# Reading a nanobody interface on a blue copper domain

A histidine set between two prolines marks one loop of the target, a blue (type 1) copper domain-containing protein from Betaproteobacteria. A nanobody placed against this loop and its neighbours was altered variant by variant, each compared with the running best. All structures and binding outcomes here came from a prediction model, not from experiments.

Target sequence: MQTKSIARGLRAGLLATALAGGAAVAAEHEVRIVQYAYAPAELTIKAGDTVTWINGEKRVSHSVLFSATGEESERFFPGERWSRTFDQPGRFEYRCGPHPEMKGLVVVEP

Starting nanobody: QVQLAETGGGLVQPGGARTLSCAASESVLSLYLVGWYRQAPGKPRELVAEIFIDGTTKYGDSLKGRFTISRDNAANTVNLQMNNLAPEDTALYYCNAELERGGEFYAYWGQGTQVTVSS

Numbering runs sequentially along each chain, without an antibody scheme. Every change was made in the binder.

At the start, binder Tyr32 and Phe52 met target Pro98, while binder Glu98 hydrogen-bonded to target His99 and Tyr36. Binder Glu50 and Lys58 formed salt bridges with target Arg75 and Glu72, respectively, and the framework's Tyr37, Arg45 and Trp109 lay against target Phe77.

## CDR3 and the target's loops

The first variant was Glu100Lys/Ala107Gly, both in CDR3. Glu100 had no lasting partner, while Ala107 rested on target Arg59 and hydrogen-bonded to it through the backbone. The pair was predicted to improve binding and became the running best. Lys100 also lacked a partner, and Gly107 only grazed target Arg59 and Val60. Elsewhere, binder Arg45 gained a salt bridge to target Glu80, though Tyr37 and Glu98 lost hydrogen bonds. These contacts did not clearly explain the gain.

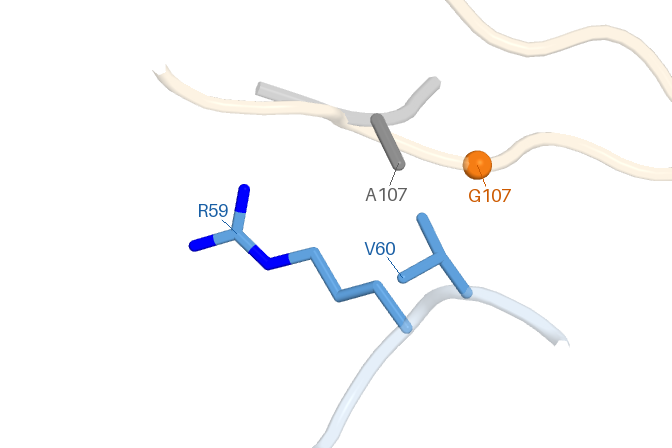
Ala107Gly beside target Arg59 and Val60, with the old side chain gray, the new one orange and target residues blue. Throughout, dashed lines are the polar contacts of just the one model drawn; only those that persist from model to model count as bonds in the text.

Tyr32Val/Glu98Phe/Tyr106Glu reached into CDR1 and CDR3. Tyr32 had hydrogen-bonded to the backbone of target Pro98 and leaned on His99, Glu98 had touched target Val60 and bonded to His99, and Tyr106 had lain on target Arg59. Predicted affinity fell sharply, and no reliable pose emerged. Valine and phenylalanine side chains cannot supply those hydrogen bonds, a plausible cause, though no single change could be blamed.

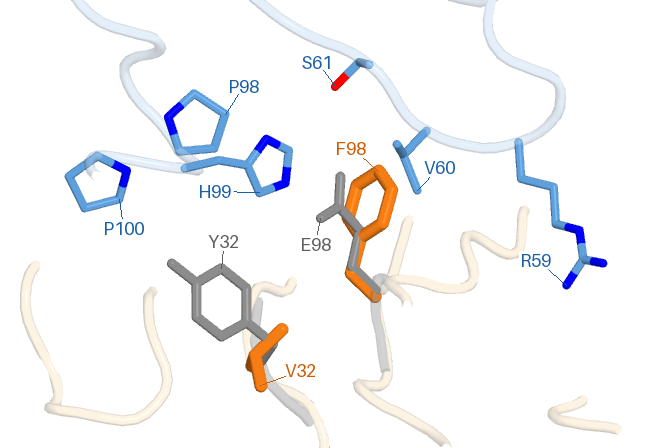
Glu98Phe and Tyr32Val laid onto the earlier pose, near target Val60, Pro98 and His99.

Thr57Leu/Phe105Arg combined a CDR2 position lacking steady contacts with a CDR3 ring nestled against target Tyr36, Val60 and His99. This was predicted to impair binding. Leu57 remained uninvolved. Arg105 kept Tyr36 and formed a salt bridge with target Glu101, but left Val60 and His99, while binder Tyr106 came off target Arg59. The new charge pair apparently did not cover the losses in this setting.

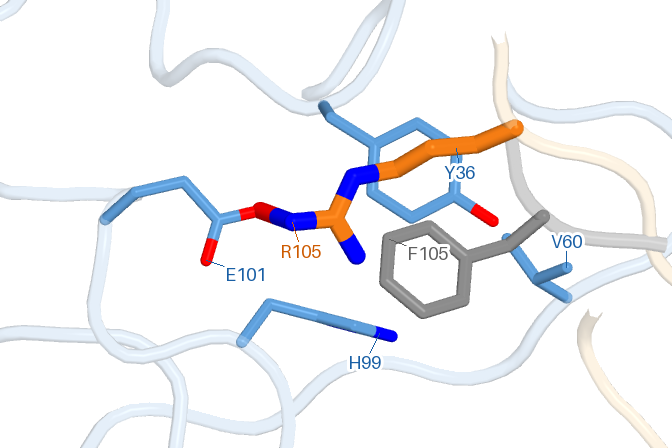
Phe105Arg among target Tyr36, Val60, His99 and Glu101.

Phe105Arg/Tyr106Phe replaced the same ring and removed the hydroxyl from its neighbour, which sat on target Arg59. The complex was predicted to be destabilized. Arg105 again paired with target Glu101, while Phe106 merely brushed target Tyr36. Binder Glu98 and Trp109 gained hydrogen bonds, but these seemingly did not make up for the lost aromatic packing.

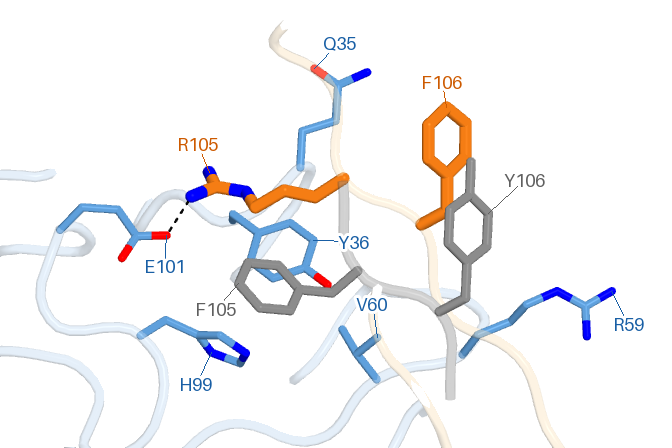
Phe105Arg and Tyr106Phe with target Tyr36, Arg59, Val60, His99 and Glu101.

Phe105Arg was then tested alone, again removing the ring from target Tyr36, Val60 and His99. It was predicted to be highly damaging, leaving the binder without a dependable placement. With Gly107 and Tyr106 nearby, the loop may have relied on that ring. Why either companion change had softened the loss was unclear.

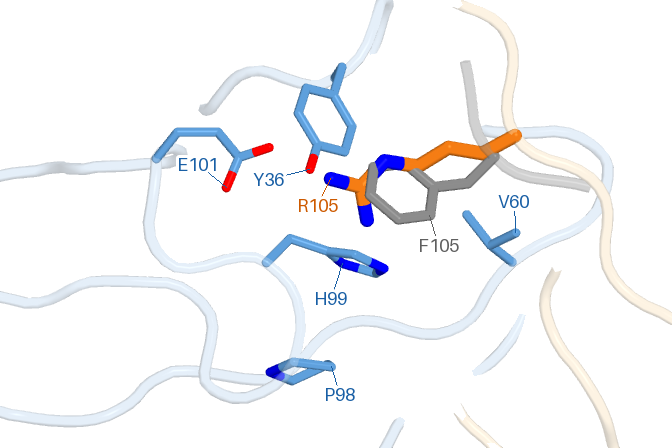
Phe105Arg laid onto the earlier pose, near target Tyr36, Val60, His99 and Glu101.

## CDR1, CDR2 and the base of CDR3

Tyr32Asp shortened the CDR1 residue that reached the backbone of target Pro98 and the side of His99. Predicted affinity dropped steeply. Asp32 held no steady contact and the pose shifted, with binder Phe105 leaving target His99 and Tyr106 leaving target Arg59. A short carboxylate probably could neither span the gap nor donate a hydrogen bond to a backbone carbonyl.

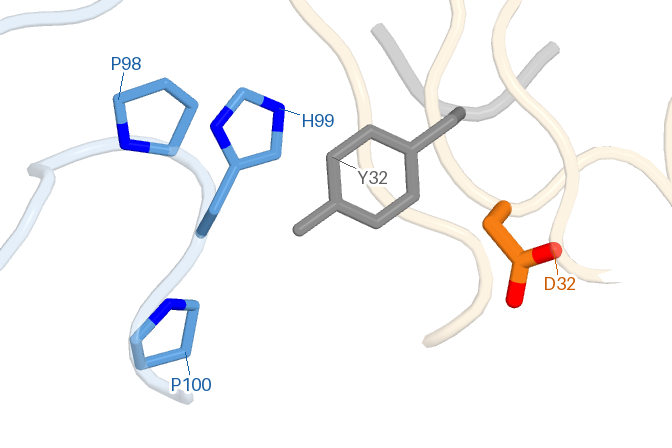
Tyr32Asp beside target Pro98, His99 and Pro100.

In Lys58Ser/Asn96Tyr/Glu98His, the outgoing Lys58 had paired with target Glu72 while lying near the like-charged Arg75. Asn96 had touched target Phe77, and Glu98 had engaged target Val60 and His99. The combination was predicted to impair binding severely, and its position on the target was uncertain. A lost salt bridge, extra bulk at 96 and an altered partner for His99 could each have contributed.

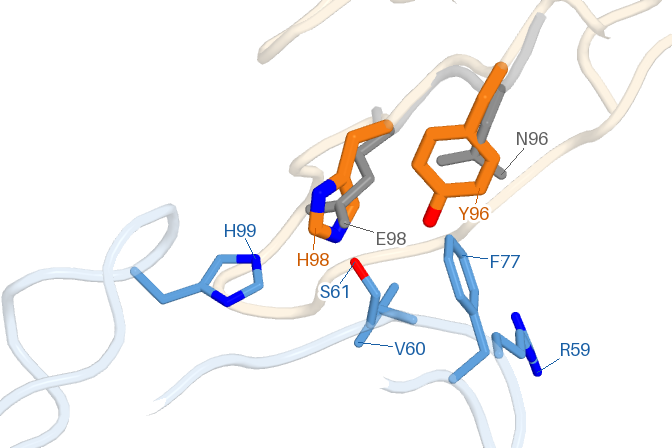
Glu98His and Asn96Tyr laid onto the earlier pose, near target Val60, Phe77 and His99.

Asn96Leu/Glu98Ser/Tyr106Gln stayed within CDR3, replacing residues that met target Phe77, Val60 and His99, and Arg59, in that order. A large fall in predicted affinity followed, with no trustworthy pose. Serine was probably too short to bond as the glutamate had, but the other changes prevented a firm assignment.

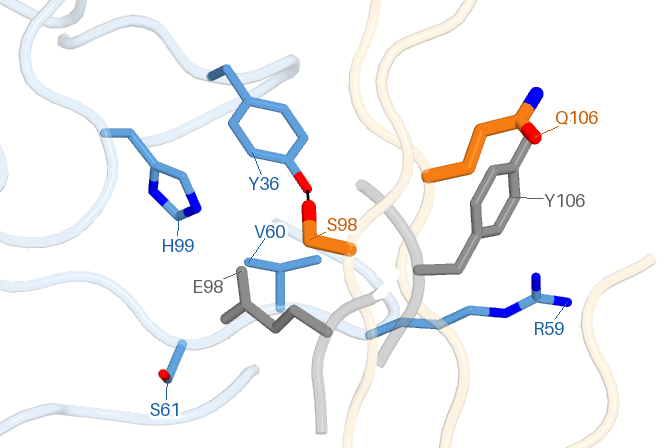
Glu98Ser and Tyr106Gln with target Tyr36, Arg59, Val60 and His99.

## The CDR3 stretch facing target Arg59 and Glu101

Phe105Arg/Tyr106Phe/Gly107Ala changed consecutive residues. Phe105 had covered target Tyr36, Val60 and His99, Tyr106 had rested on target Arg59, and Gly107 had scarcely reached Arg59 and Val60. The set was predicted to be advantageous and became the running best, retaining Lys100. Arg105 lay on target Tyr36 and bridged to Glu101, while Phe106 had no steady partner. Ala107 regained its packing and backbone hydrogen bond with target Arg59, and binder Leu47 settled on target Arg75.

Only the alanine separated this variant from Phe105Arg/Tyr106Phe, so it made the difference in this context. Its methyl group and stiffer backbone may have steadied the loop enough for the salt bridge to pay off.

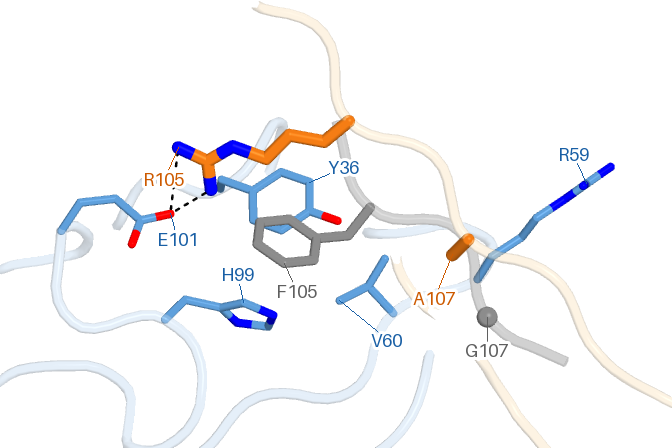
Phe105Arg and Gly107Ala with target Tyr36, Arg59, Val60, His99 and Glu101.

Lys100Arg/Ala107Asn altered a lysine that just reached target Glu101 and the alanine lying on target Arg59. It was predicted to destabilize the complex greatly. Arg100 made only glancing contacts, whereas Asn107 bonded to the backbones of target Arg59 and Ser61 and touched Phe77. Meanwhile, binder Trp109 lost its bond to target Arg59, and Leu47 and Arg105 lost some packing. The larger residue at 107 may have gained contacts at its neighbours' expense.

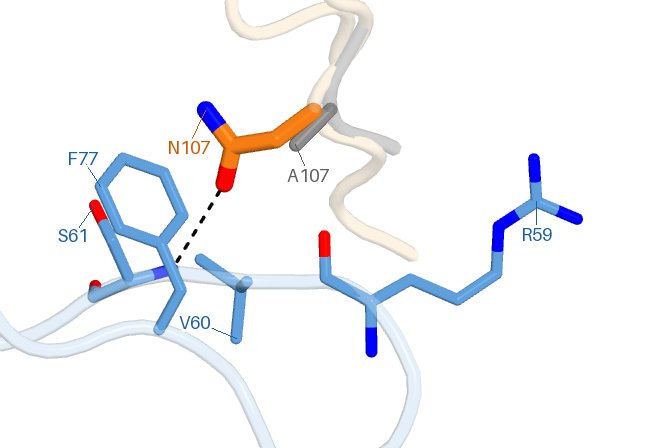
Ala107Asn with the old binder laid onto the new pose, beside target Arg59, Val60, Ser61 and Phe77.

## Around target Pro98 and His99

Phe52Ala/Glu98Gln removed the CDR2 ring from target Pro98 and neutralized the glutamate that touched and hydrogen-bonded to target His99. Predicted affinity fell a long way, and the model found no convincing arrangement. Aromatic rings stack well on proline, and an amide is a weaker acceptor than a carboxylate, so either loss could have mattered.

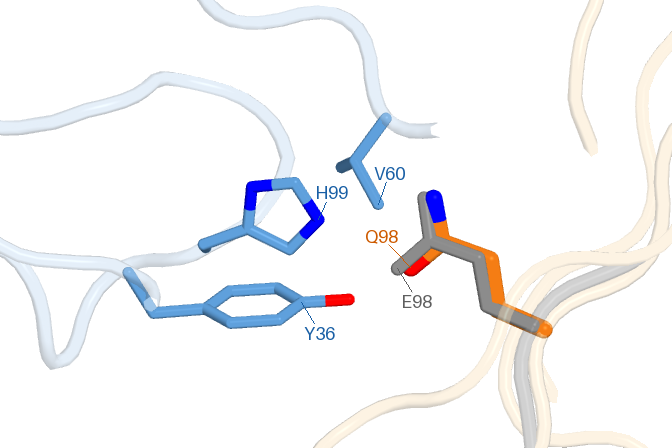
Glu98Gln laid onto the earlier pose, near target Tyr36, Val60 and His99.

Glu98Leu/Arg105Phe exchanged the partner of target His99, and the arginine lying between target Tyr36 and Glu101, for hydrophobic residues. The pair was predicted to be very damaging, with no well-defined pose. Phenylalanine had served at 105 in earlier designs, which cast more suspicion on leucine, a side chain unable to hydrogen-bond to histidine.

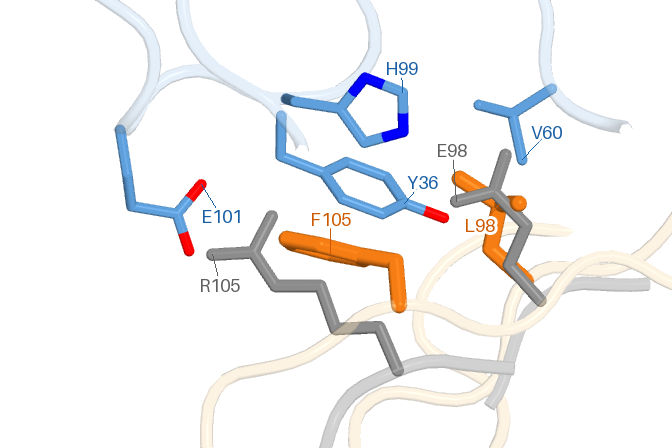
Arg105Phe and Glu98Leu with target Tyr36, Val60, His99 and Glu101.

Next came Glu98Asn/Lys100Arg/Ala107Asp, at residues that had bonded to target His99, skimmed target Glu101 and rested on target Arg59, respectively. Binding was predicted to be badly impaired, and the placement was unreliable. Asparagine offered less reach and no charge. Aspartate might have seemed a match for Arg59, but position 107 had engaged it through backbone bonding and close packing, which perhaps left little room for a carboxylate.

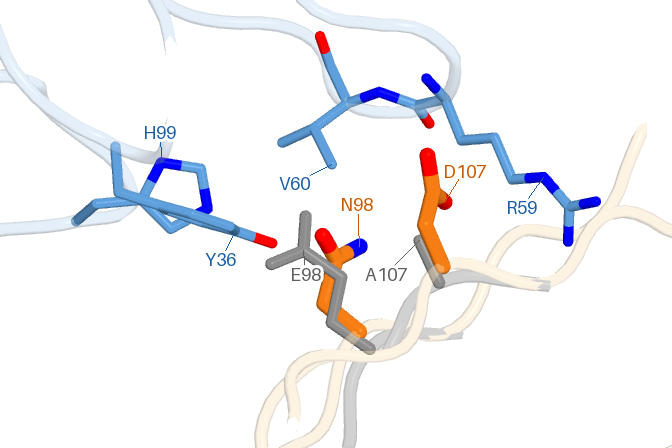
Glu98Asn and Ala107Asp laid onto the earlier pose, near target Tyr36, Arg59, Val60 and His99.

Tyr32Glu on its own replaced the residue bonded to the backbone of target Pro98. Predicted affinity fell. Glu32 found no lasting partner, and binder Ala107 lost its packing on target Arg59. Like aspartate, glutamate normally cannot donate a hydrogen bond, so extra length probably could not restore the tyrosine's role.

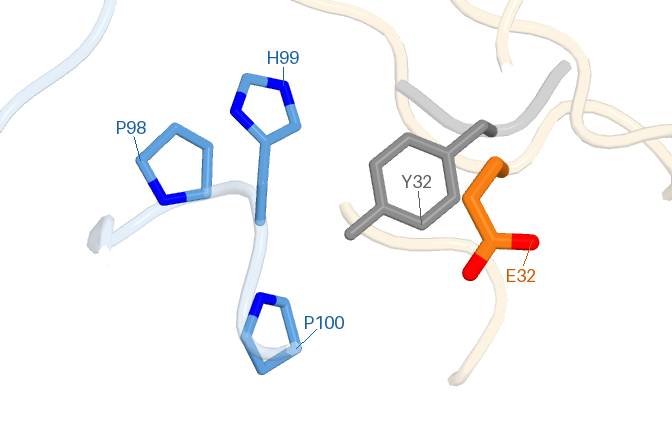
Tyr32Glu beside target Pro98, His99 and Pro100.

Tyr32Asn/Glu50Tyr/Glu98Tyr touched every CDR, at residues bonded to target Pro98, Arg75 and His99, respectively. The variant was predicted to be strongly destabilizing and yielded no credible pose. Shortening one polar anchor while swapping the acidic ones for bulky rings probably removed too much at once.

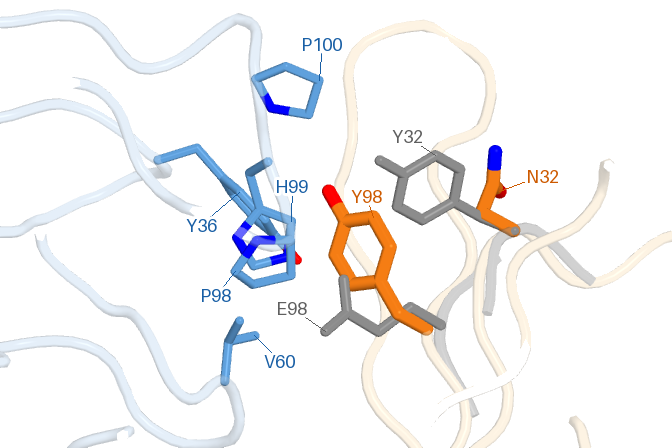
Glu98Tyr and Tyr32Asn laid onto the earlier pose, near target Tyr36, Pro98 and His99.

## Beside target Arg59

In Leu33Ile/Lys58His/Ala107Ile, the outgoing CDR1 leucine had lightly touched target Pro98, the lysine had paired with target Glu72, and the alanine had sat on target Arg59. Predicted affinity plunged, and the binder could not be placed with confidence. Mostly neutral histidine would weaken the salt bridge, and branched isoleucine may have crowded position 107.

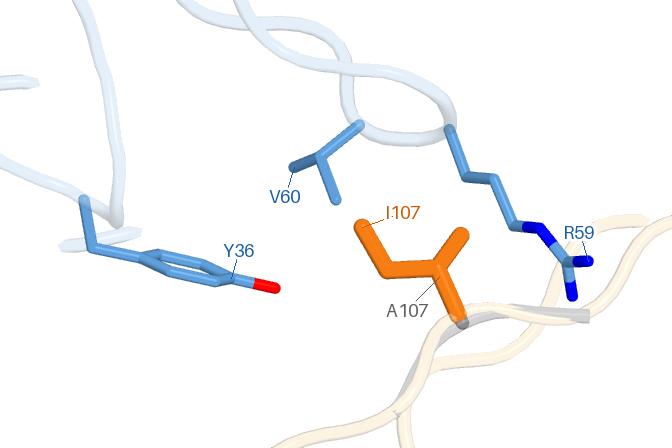
Ala107Ile laid onto the earlier pose, near target Tyr36, Arg59 and Val60.

Asn96Leu was made alone at the base of CDR3, where the asparagine now only grazed target Arg59. It was predicted to stabilize the complex and became the running best. Leu96 touched Arg59 just as lightly, but binder Glu98 regained packing on target Val60. The benefit may have been indirect, through support for the loop. It also suggested that leucine had not been the main problem in Asn96Leu/Glu98Ser/Tyr106Gln, although the background differed.

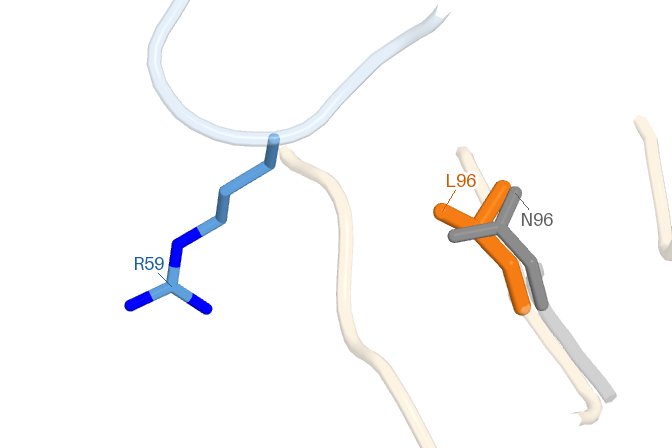
Asn96Leu beside target Arg59.

Tyr32Phe/Ala107Gly/Tyr108Phe trimmed small groups from the tyrosine bonded to target Pro98, the alanine resting on target Arg59 and a CDR3 tyrosine at the edge of Arg59. This was predicted to impair binding heavily. Phe32 only skimmed target Pro98 and His99, Gly107 made a backbone bond to Arg59 but lost the packing, and Phe108 remained peripheral. The missing hydroxyl at 32 and methyl at 107 were both plausible causes.

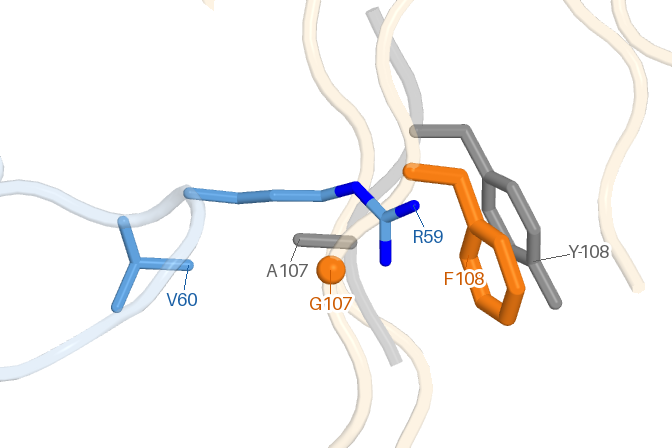
Ala107Gly and Tyr108Phe beside target Arg59 and Val60.

## What this target wants

The best design overall carried Asn96Leu/Glu100Lys/Phe105Arg/Tyr106Phe. Its predicted affinity was far above that of the start, and its interface was modelled with confidence.

Final nanobody: QVQLAETGGGLVQPGGARTLSCAASESVLSLYLVGWYRQAPGKPRELVAEIFIDGTTKYGDSLKGRFTISRDNAANTVNLQMNNLAPEDTALYYCLAELKRGGERFAYWGQGTQVTVSS

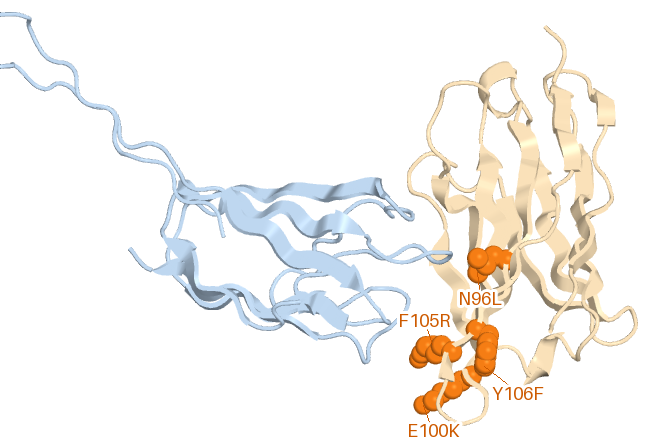
The whole final complex, with the target pale blue, the binder pale orange and side chains that differ from the start as orange spheres.

The predictions favored a long aromatic hydrogen-bond donor, tyrosine, at binder position 32 to reach the backbone of target Pro98, with binder Phe52 against the same proline. They favored glutamate at binder position 98, facing target His99, Tyr36 and Val60. Every variant that replaced it lost a reliable pose, although it was never changed alone.

In CDR3, arginine at 105 suited target Tyr36 and Glu101, but came out ahead only alongside Phe106 and Ala107. Position 107 appeared to need a small residue next to target Arg59. Leucine was preferred to asparagine at 96, while the separate value of Lys100 remained unknown.

The rest of the modelled interface relied on opposite charges, binder Glu50 with target Arg75 and binder Lys58 with target Glu72, and on the framework. There, Tyr37 and Arg45 covered target Phe77, Leu47 lay on target Arg75, and Trp109 bonded to the backbone of target Arg59.

The predictions argued against acidic residues at binder position 32 and, less directly, against replacing Glu98, enlarging residue 107, breaking the CDR2 salt bridges or introducing Arg105 without support from its neighbours.